Biochemist: A tryptophan on a helix, with acidic residues nearby, stands out in this site. The target is a toxin from a Gemmatimonadaceae bacterium, possibly just one domain of it, and the binder is a nanobody, numbered sequentially along its chain.

Target: MLLTYVLSSVARDDLLSIWAFTADRWDEDQADVYIDAIIVRFAWLTRNAGLWHERSELGDGIHSYPEESHVIIFRAVDAKLQIIRVPHASMDLDQHVP

Starting nanobody: QVQLVESGGGLVQTGGSLRLSCAASGRTSSIYAVGWFRQAPGKEREFVSSIEWNSGSTFYANSVKGRFTISRDNAKNTVYLQMNSLKAEDTAVYYCAAAIKEAPPLSDDGVYLYWGQGTQVTVSS

The predicted pose of the binder on its target:
């Protein structure tokens, strides 16, 4: 059982960029709602390991899960869910996942 | 977005006191909690204290319990860290950070989305 999630520095930057893009495209209230939904999904993933999508081609233990127009890339490390990146669903993941 | 600016750092002798401030601006209604972290040269960043924005519930690292007090000014979007009985080991850059969602534990820096640039605290013996 995973205790919590943690953001990598790159994932944190991804979230900040998503907020800025969404706020510019629509408004700040919608950007807040979208970011909240992504973070709620992080917590949900810690409790639903059976629903993770394996992405072994991106690295050992790498998994993904979609959220709206983005994909959450993560792995379990030391009983925590490490959020690696949150790229746009249209991006080439081989170039954006460490 | 939320912007955080720390102030109040400086040079103080062992046994002295300092009060750090963390001023939040921007979309502060989204803040769930504010935490203080510190990083000494060559060491990993470590948790100091946190306060939940609305409830006022506080948490402290064992190394600072009884010496440090975190508080929030309800009329301002400002969190304070009162540091008493300072020791040489308290020397570090102090950062405030904000989490926008309940995500235990608040002592883990990975649950904080927004970060300030830091303020230097130096305790001379």
């Amino acid at each position: 059982m995973l205790l919590t999630y943690v953001l990598s520095s790159v994932a944190r930057d991804d979230l900040l960029s998503i907020w800025a893009f969404t706020a510019d495209r629509w408004d700040e209230d919608q950007a807040d709602v979208y970011i909240d939904a992504i973070i709620v999904r992080f917590a949900w993933l810690t409790r639903n390991a059976g629903l993770w999508h394996e992405r072994s081609e991106l690295g050992d233990g790498i998994h993904s899960y979609p959220e709206e127009s983005h994909v959450i890339i993560f792995r379990a490390v030391d009983a925590k869910l490490q959020i690696i990146r949150v790229p746009h669903a249209s991006m080439d993941l081989d170039q954006h996942v460490p | 977005q939320v912007q955080l600016v720390e102030s109040g750092g400086g040079l103080v002798q062992t046994g002295g006191s300092l009060r750090l401030s963390c001023a939040a601006s921007g979309r502060t209604s989204s803040i769930y909690a504010v935490g203080w972290f510190r990083q000494a040269p060559g060491k990993e960043r470590e948790f100091v204290s946190s306060i939940e924005w609305n409830s006022g519930s506080t948490f402290y690292a064992n190394s600072v319990k009884g010496r440090f007090t975190i508080s929030r000014d309800n009329a301002k979007n400002t969190v304070y860290l009162q540091m008493n009985s300072l020791k040489a080991e308290d020397t570090a850059v102090y950062y405030c950070a904000a989490a926008i969602k309940e995500a235990p534990p608040l002592s883990d820096d990975g649950v904080y989305l927004y970060w300030g640039q830091g303020t230097q605290v130096t305790v001379s013996s």

How do they meet?

Structural biologist: All the structures and effects here come from computation, not measurement. The binder's Q1 and R27 lie against that tryptophan, the target's W19. CDR1 faces the acidic residues, while CDR3 stretches across the helices to a strand running from T4 to L7. Each mutant is compared with the baseline, the best design up to that point.

Biochemist: Would the binder bind better or worse after Y112A?

Structural biologist: Worse, the prediction says. In CDR3, Y112 only grazes the target's L7 and R12, yet with alanine the complex has no reliable pose. Such light contacts don't explain that; perhaps the ring supports the loop's shape.

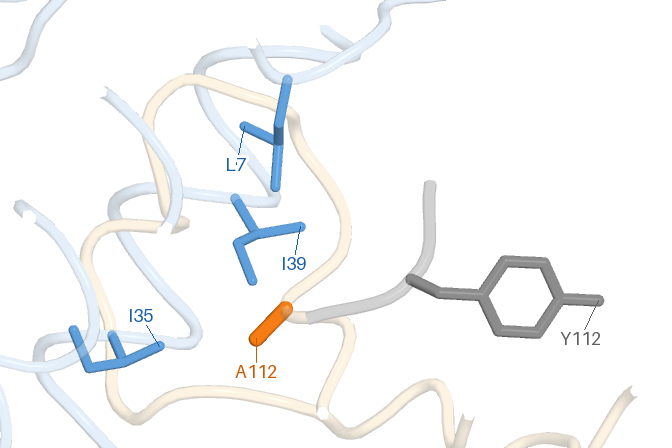
Y112A overlaid on the earlier pose near the target's L7, I35 and I39, with the old side chain gray, the new one orange and target residues blue. Dashes in these pictures mark polar contacts in a single prediction; only those that persist from model to model count as bonds in the text.

Biochemist: Does L113D, next door, hurt binding?

Structural biologist: Yes, it is predicted to. L113 rests against the target's helical R12, L15 and L16, and the aspartate mutant finds no dependable placement. A carboxylate is probably costly to bury beside leucines, even with an arginine close by.

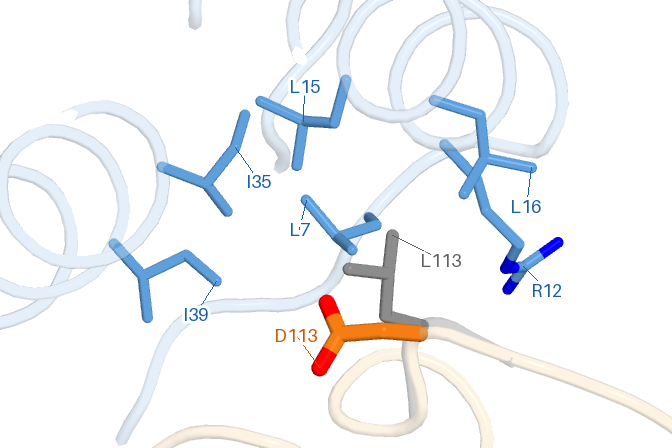
L113D overlaid on the earlier pose, with the target's L7, R12, L15, L16, I35 and I39.

Biochemist: Does L113A make a better or a worse binder?

Structural biologist: A worse one in the model, again with an uncertain pose. Alanine brings no charge, so aspartate's charge may not be the whole story. A methyl group is probably too small to cover the target's L15 and L16.

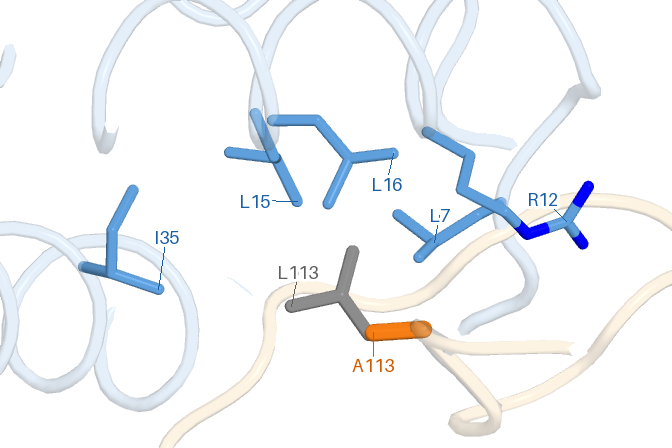
L113A overlaid on the earlier pose, with the target's L7, R12, L15, L16 and I35.

Biochemist: Is the S30R mutant better, worse or the same as the baseline?

Structural biologist: Better, by prediction. S30, in CDR1, has no lasting contact with the target. Arginine lies along the target's D32 and forms salt bridges with D32 and D36. Those aspartates are a helical turn apart, so a long, positive side chain can reach both, which likely explains the gain. S30R joins the baseline.

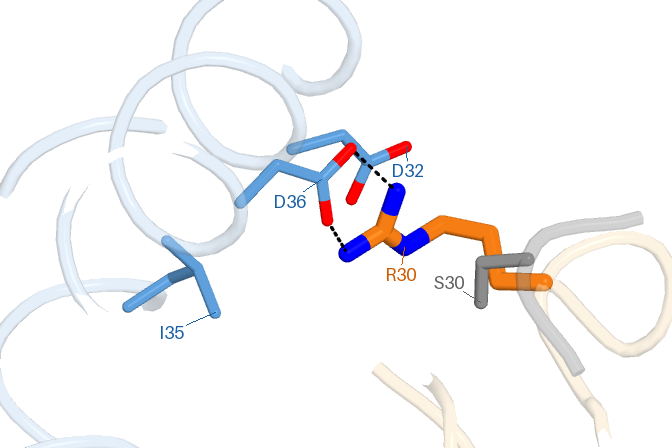
S30R beside the target's D32, I35 and D36.

Biochemist: Is L113I a gain or a loss for binding?

Structural biologist: Seemingly a large loss, as computed. The leucine's contacts with the target's R12, L15 and L16 give way to a complex that can't be placed with confidence. Isoleucine is just as large and hydrophobic but branches closer to the backbone, so shape appears to matter here.

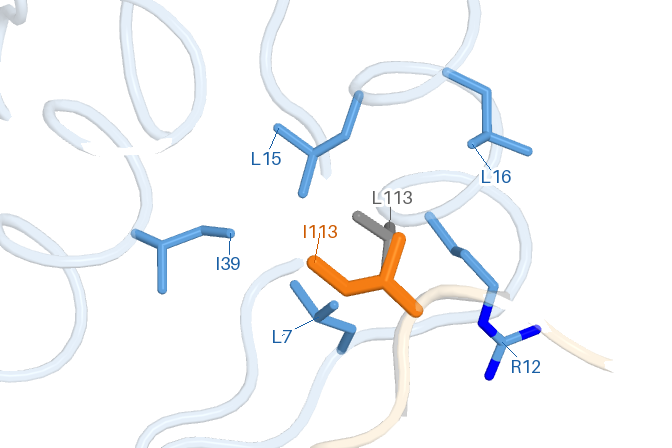
L113I among the target's L7, R12, L15, L16 and I39.

Biochemist: Would binding be better or worse after R27H?

Structural biologist: Worse, apparently, in the model. From CDR1, R27 lies against the target's W19, E28 and D32 and pairs its charge with E28, D29 and D32. Histidine still touches E28 and D32 and hydrogen-bonds to D32, but loses W19 and the salt bridges. Elsewhere, the binder's Q1 gains a backbone hydrogen bond to D32, while K101 slips off the target's D36, and L113 off R12 and L16. A shorter, mostly neutral ring seems a poor substitute on this acidic patch.

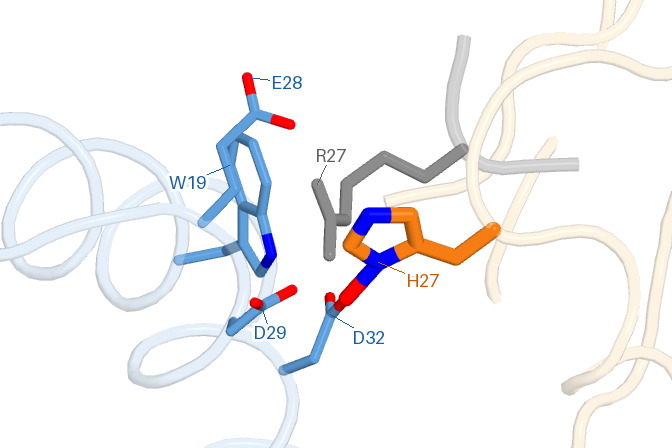
R27H with the target's W19, E28, D29 and D32.

Biochemist: Does I100Y hurt binding?

Structural biologist: Yes, it is expected to. In CDR3, I100 makes a simple hydrophobic contact with the target's I39. Tyrosine keeps that, extends to I35 and D36, and hydrogen-bonds to the backbone of D32. The contacts don't account for the loss, and they show that touching more of the target need not help.

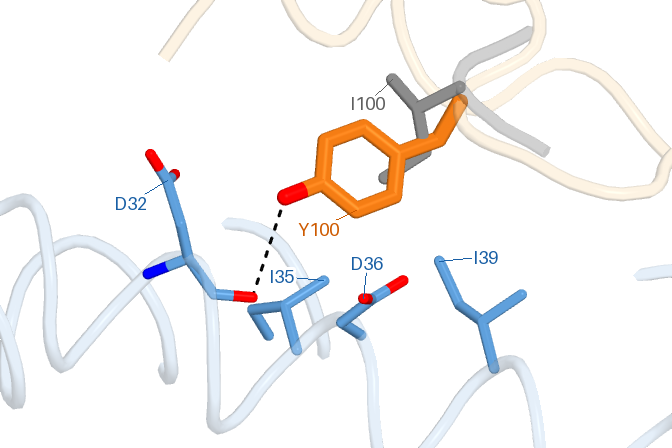
I100Y beside the target's D32, I35, D36 and I39.

Biochemist: And does I100M give a better or a worse binder?

Structural biologist: A worse one, by prediction. Isoleucine sits against the target's I39, whereas methionine leaves the pose in doubt. Both tyrosine and methionine are longer than isoleucine, so I infer that a compact hydrophobic side chain suits this spot.

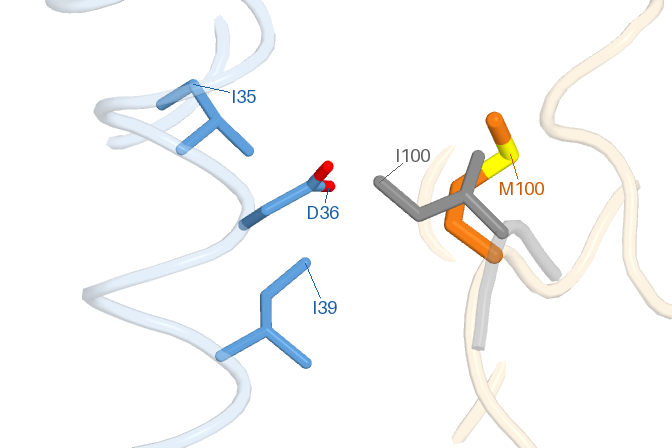
I100M beside the target's I35, D36 and I39.

Biochemist: Is K101N better, worse or the same?

Structural biologist: About the same, as modelled. In the baseline, this CDR3 lysine leans on the target's D36 and I39, and asparagine keeps only I39. The D36 contact looks dispensable, possibly because the binder's R30 already pairs with that aspartate. The baseline keeps K101.

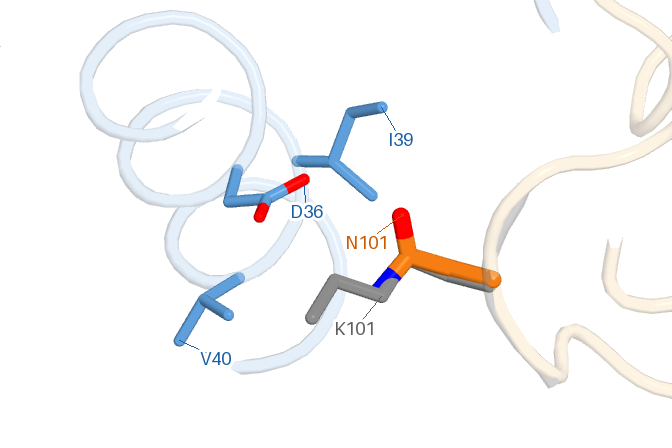
K101N with the target's D36, I39 and V40.

Biochemist: Is P105S a gain or a loss?

Structural biologist: Seemingly a large gain in predicted binding. P105, in CDR3, just brushes the target's T4, and serine holds no persistent contact at all. The binder's neighbouring P104 trades its backbone hydrogen bond to T4 for packing against it, and L113 loses touch with the target's R12. That hardly explains so large an effect. Removing the proline ring may let the loop settle more comfortably along the strand. P105S is carried forward alongside S30R.

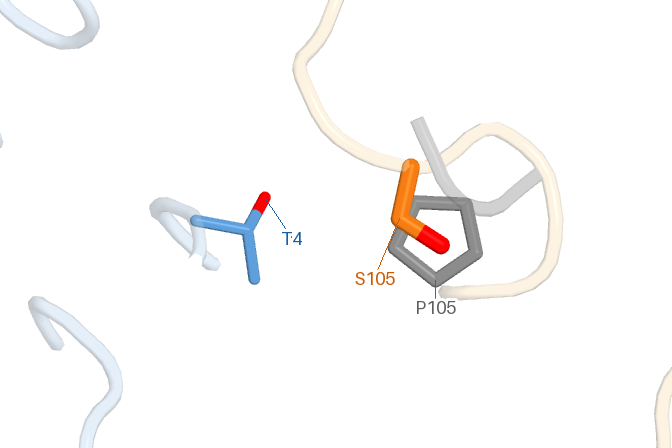
P105S near the target's T4.

Biochemist: Would the binder do better or worse with G110M?

Structural biologist: Far worse, according to the prediction. G110, in CDR3, makes a backbone-to-backbone hydrogen bond with L7 on the target's strand, and with methionine no convincing pose emerges. Glycine permits a close approach and unusual backbone angles, and a side chain could spoil either.

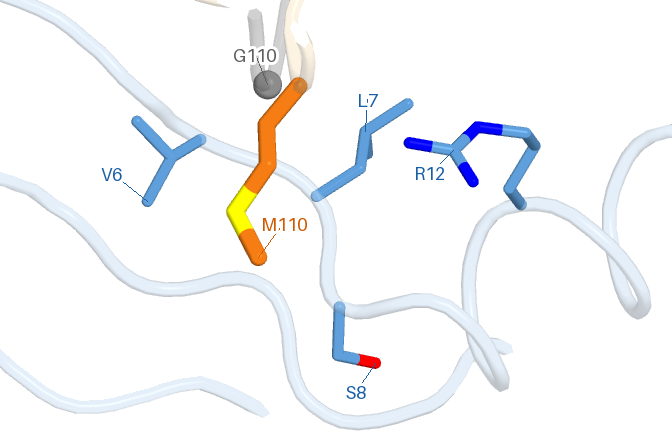
G110M beside the target's V6, L7, S8 and R12.

Biochemist: Does L113K hurt binding?

Structural biologist: Yes, and the predicted damage is large. In this baseline the leucine nestles against the target's L15 and L16; with lysine, the binder has no trustworthy position. Despite its hydrocarbon stem, lysine would bring a positive charge to a greasy patch next to the target's R12, a likely mismatch.

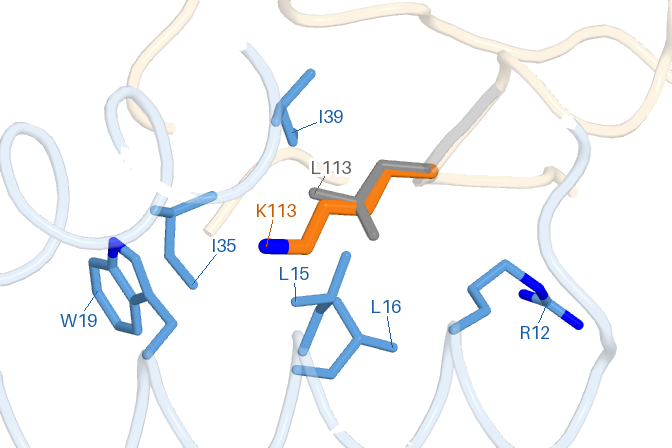
L113K overlaid on the earlier pose, with the target's R12, L15, L16, W19, I35 and I39.

Biochemist: Does R27W make it a better or a worse binder?

Structural biologist: A much worse binder, as computed. Tryptophan touches only the target's D32, giving up arginine's packing with W19 and E28 and all its salt bridges. As with histidine, the binder's Q1 picks up a backbone hydrogen bond to D32 and K101 comes away from D36. Neither ring reaches W19, and both results suggest that this position needs arginine's reach and positive charge.

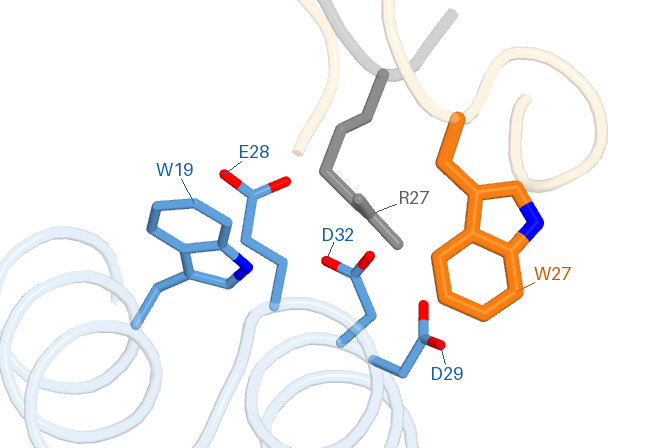
R27W with the target's W19, E28, D29 and D32.

Biochemist: Is G110L better, worse or the same as the baseline?

Structural biologist: Much worse, in the prediction. The glycine's backbone bond to the target's L7 again gives way to an unresolved pose. Branched leucine fares like flexible methionine, which suggests there is no room for bulk here, though small side chains are untested.

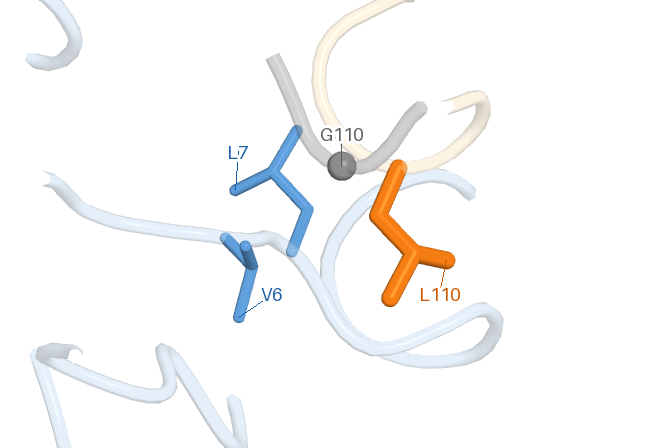
G110L beside the target's V6 and L7.

Biochemist: Is S105A a gain or a loss?

Structural biologist: Seemingly neither; the model calls it a wash. Neither serine nor alanine stays in contact with the target. The hydroxyl thus looks unimportant, which supports the idea that the earlier gain comes from removing proline. S105 stays.

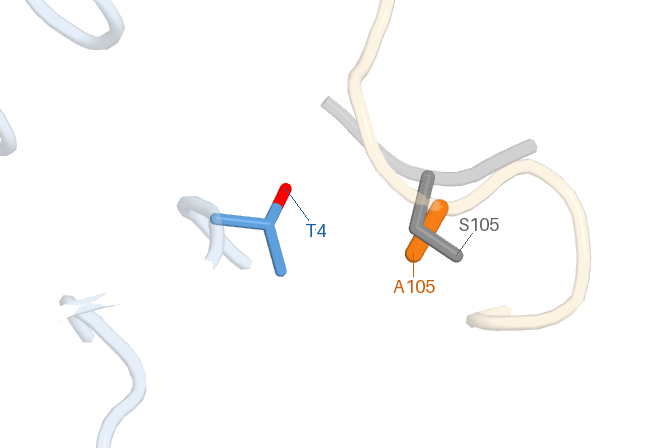
S105A near the target's T4.

Biochemist: Would binding be better or worse after Y114G?

Structural biologist: Far worse, by prediction. Y114, at the end of CDR3, covers the target's L16, and glycine makes no stable contact. The binder's L113 regains the target's R12, but the binder's R45 also ends up near R12, positive against positive. Lost hydrophobic contact, a looser backbone and that repulsion could all contribute.

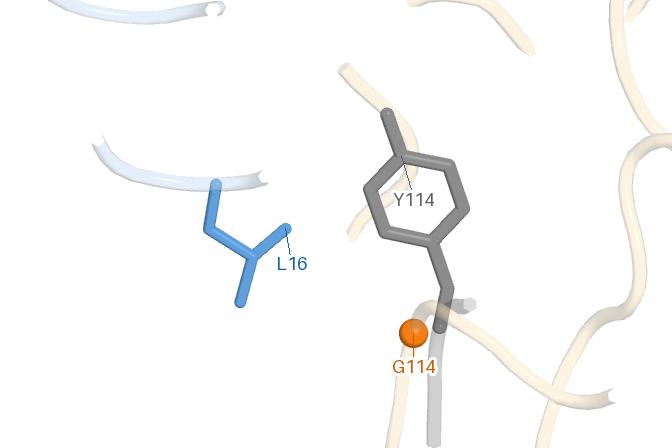
Y114G beside the target's L16.

Biochemist: Does D108N hurt binding?

Structural biologist: No, predicted binding is essentially unchanged. D108, in CDR3, forms a salt bridge with K80 on a target strand. Asparagine loses it but hydrogen-bonds to the backbone of the target's Y5. Either the new bond compensates or the bridge is worth little. The baseline keeps aspartate.

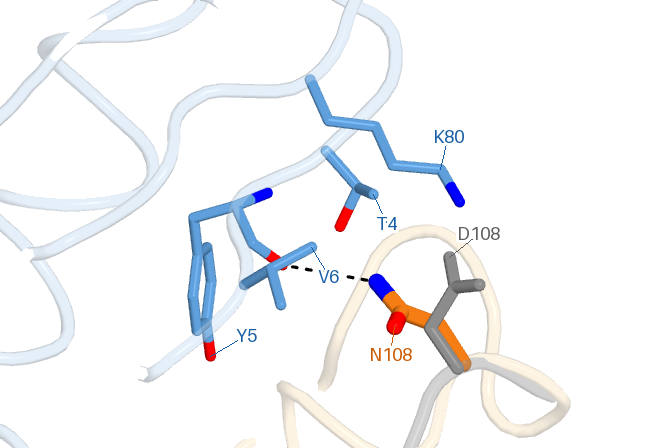
D108N with the target's T4, Y5, V6 and K80.

Biochemist: Does L113V yield a better or a worse binder?

Structural biologist: A worse one, as modelled. Where leucine sits firmly on the target's L15 and L16, valine only skims L7, R12, L16 and I39. It is shorter and, like isoleucine, branches near the backbone, so it probably cannot fill the same space.

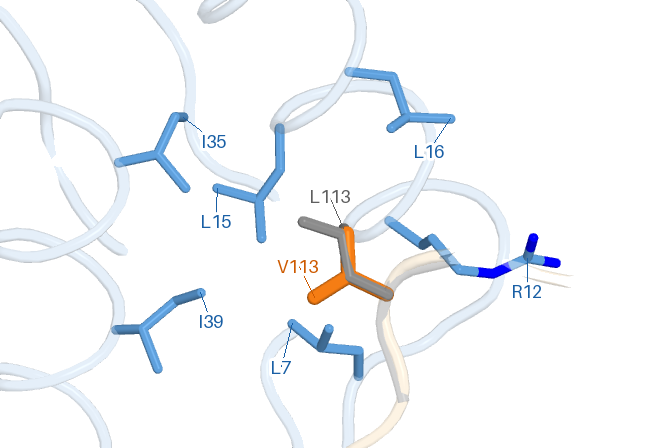
L113V among the target's L7, R12, L15, L16, I35 and I39.

Biochemist: Is the D108E mutant better, worse or the same?

Structural biologist: Better, the prediction says. Glutamate preserves aspartate's salt bridge with the target's K80 and also lies against V6 and K80 itself. Since asparagine, which is aspartate's size, makes little difference, the extra reach and packing are the likely benefit. D108E enters the baseline.

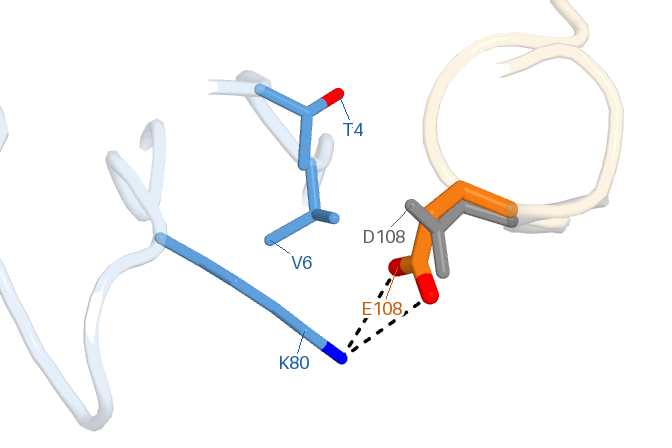
D108E with the target's T4, V6 and K80.

Biochemist: Which design comes out best overall?

Structural biologist: S30R+P105S+D108E, which is predicted to bind far better than the starting nanobody and has a confidently modelled interface.

Final nanobody: QVQLVESGGGLVQTGGSLRLSCAASGRTSRIYAVGWFRQAPGKEREFVSSIEWNSGSTFYANSVKGRFTISRDNAKNTVYLQMNSLKAEDTAVYYCAAAIKEAPSLSEDGVYLYWGQGTQVTVSS

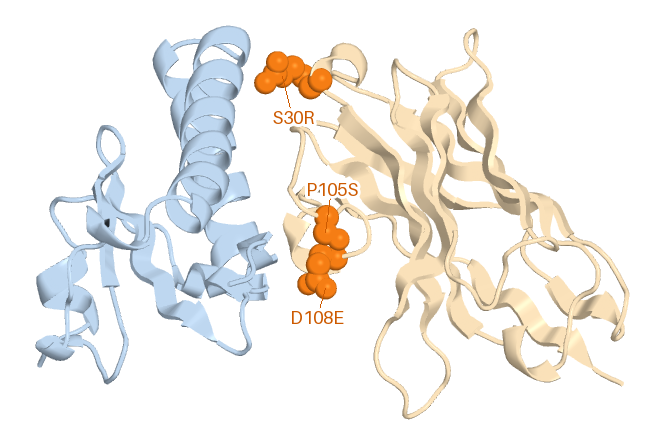
The whole final complex, with the target pale blue, the binder pale orange and the side chains that differ from the start as orange spheres.

Biochemist: So what does this target want from a binder?

Structural biologist: The predictions favor long, positive side chains facing its acidic helix: the binder's R27 for W19, E28, D29 and D32, and R30 for D32 and D36. On the hydrophobic surface they favor a compact isoleucine at binder position 100 against the target's I39, leucine specifically at 113 against L15 and L16, and tyrosine at 114 over L16. The binder's Y112 is worth keeping too, despite its light contacts.

Along the target's strands, they favor glycine at binder position 110 for the backbone bond to L7, and glutamate at 108 to reach V6 and K80. Position 105 does well with serine or alanine, and 101 tolerates asparagine.

They argue against histidine or tryptophan at 27, longer side chains at 100, proline at 105, bulk at 110, stripping the rings from 112 or 114, and any charged, smaller or differently branched replacement for L113.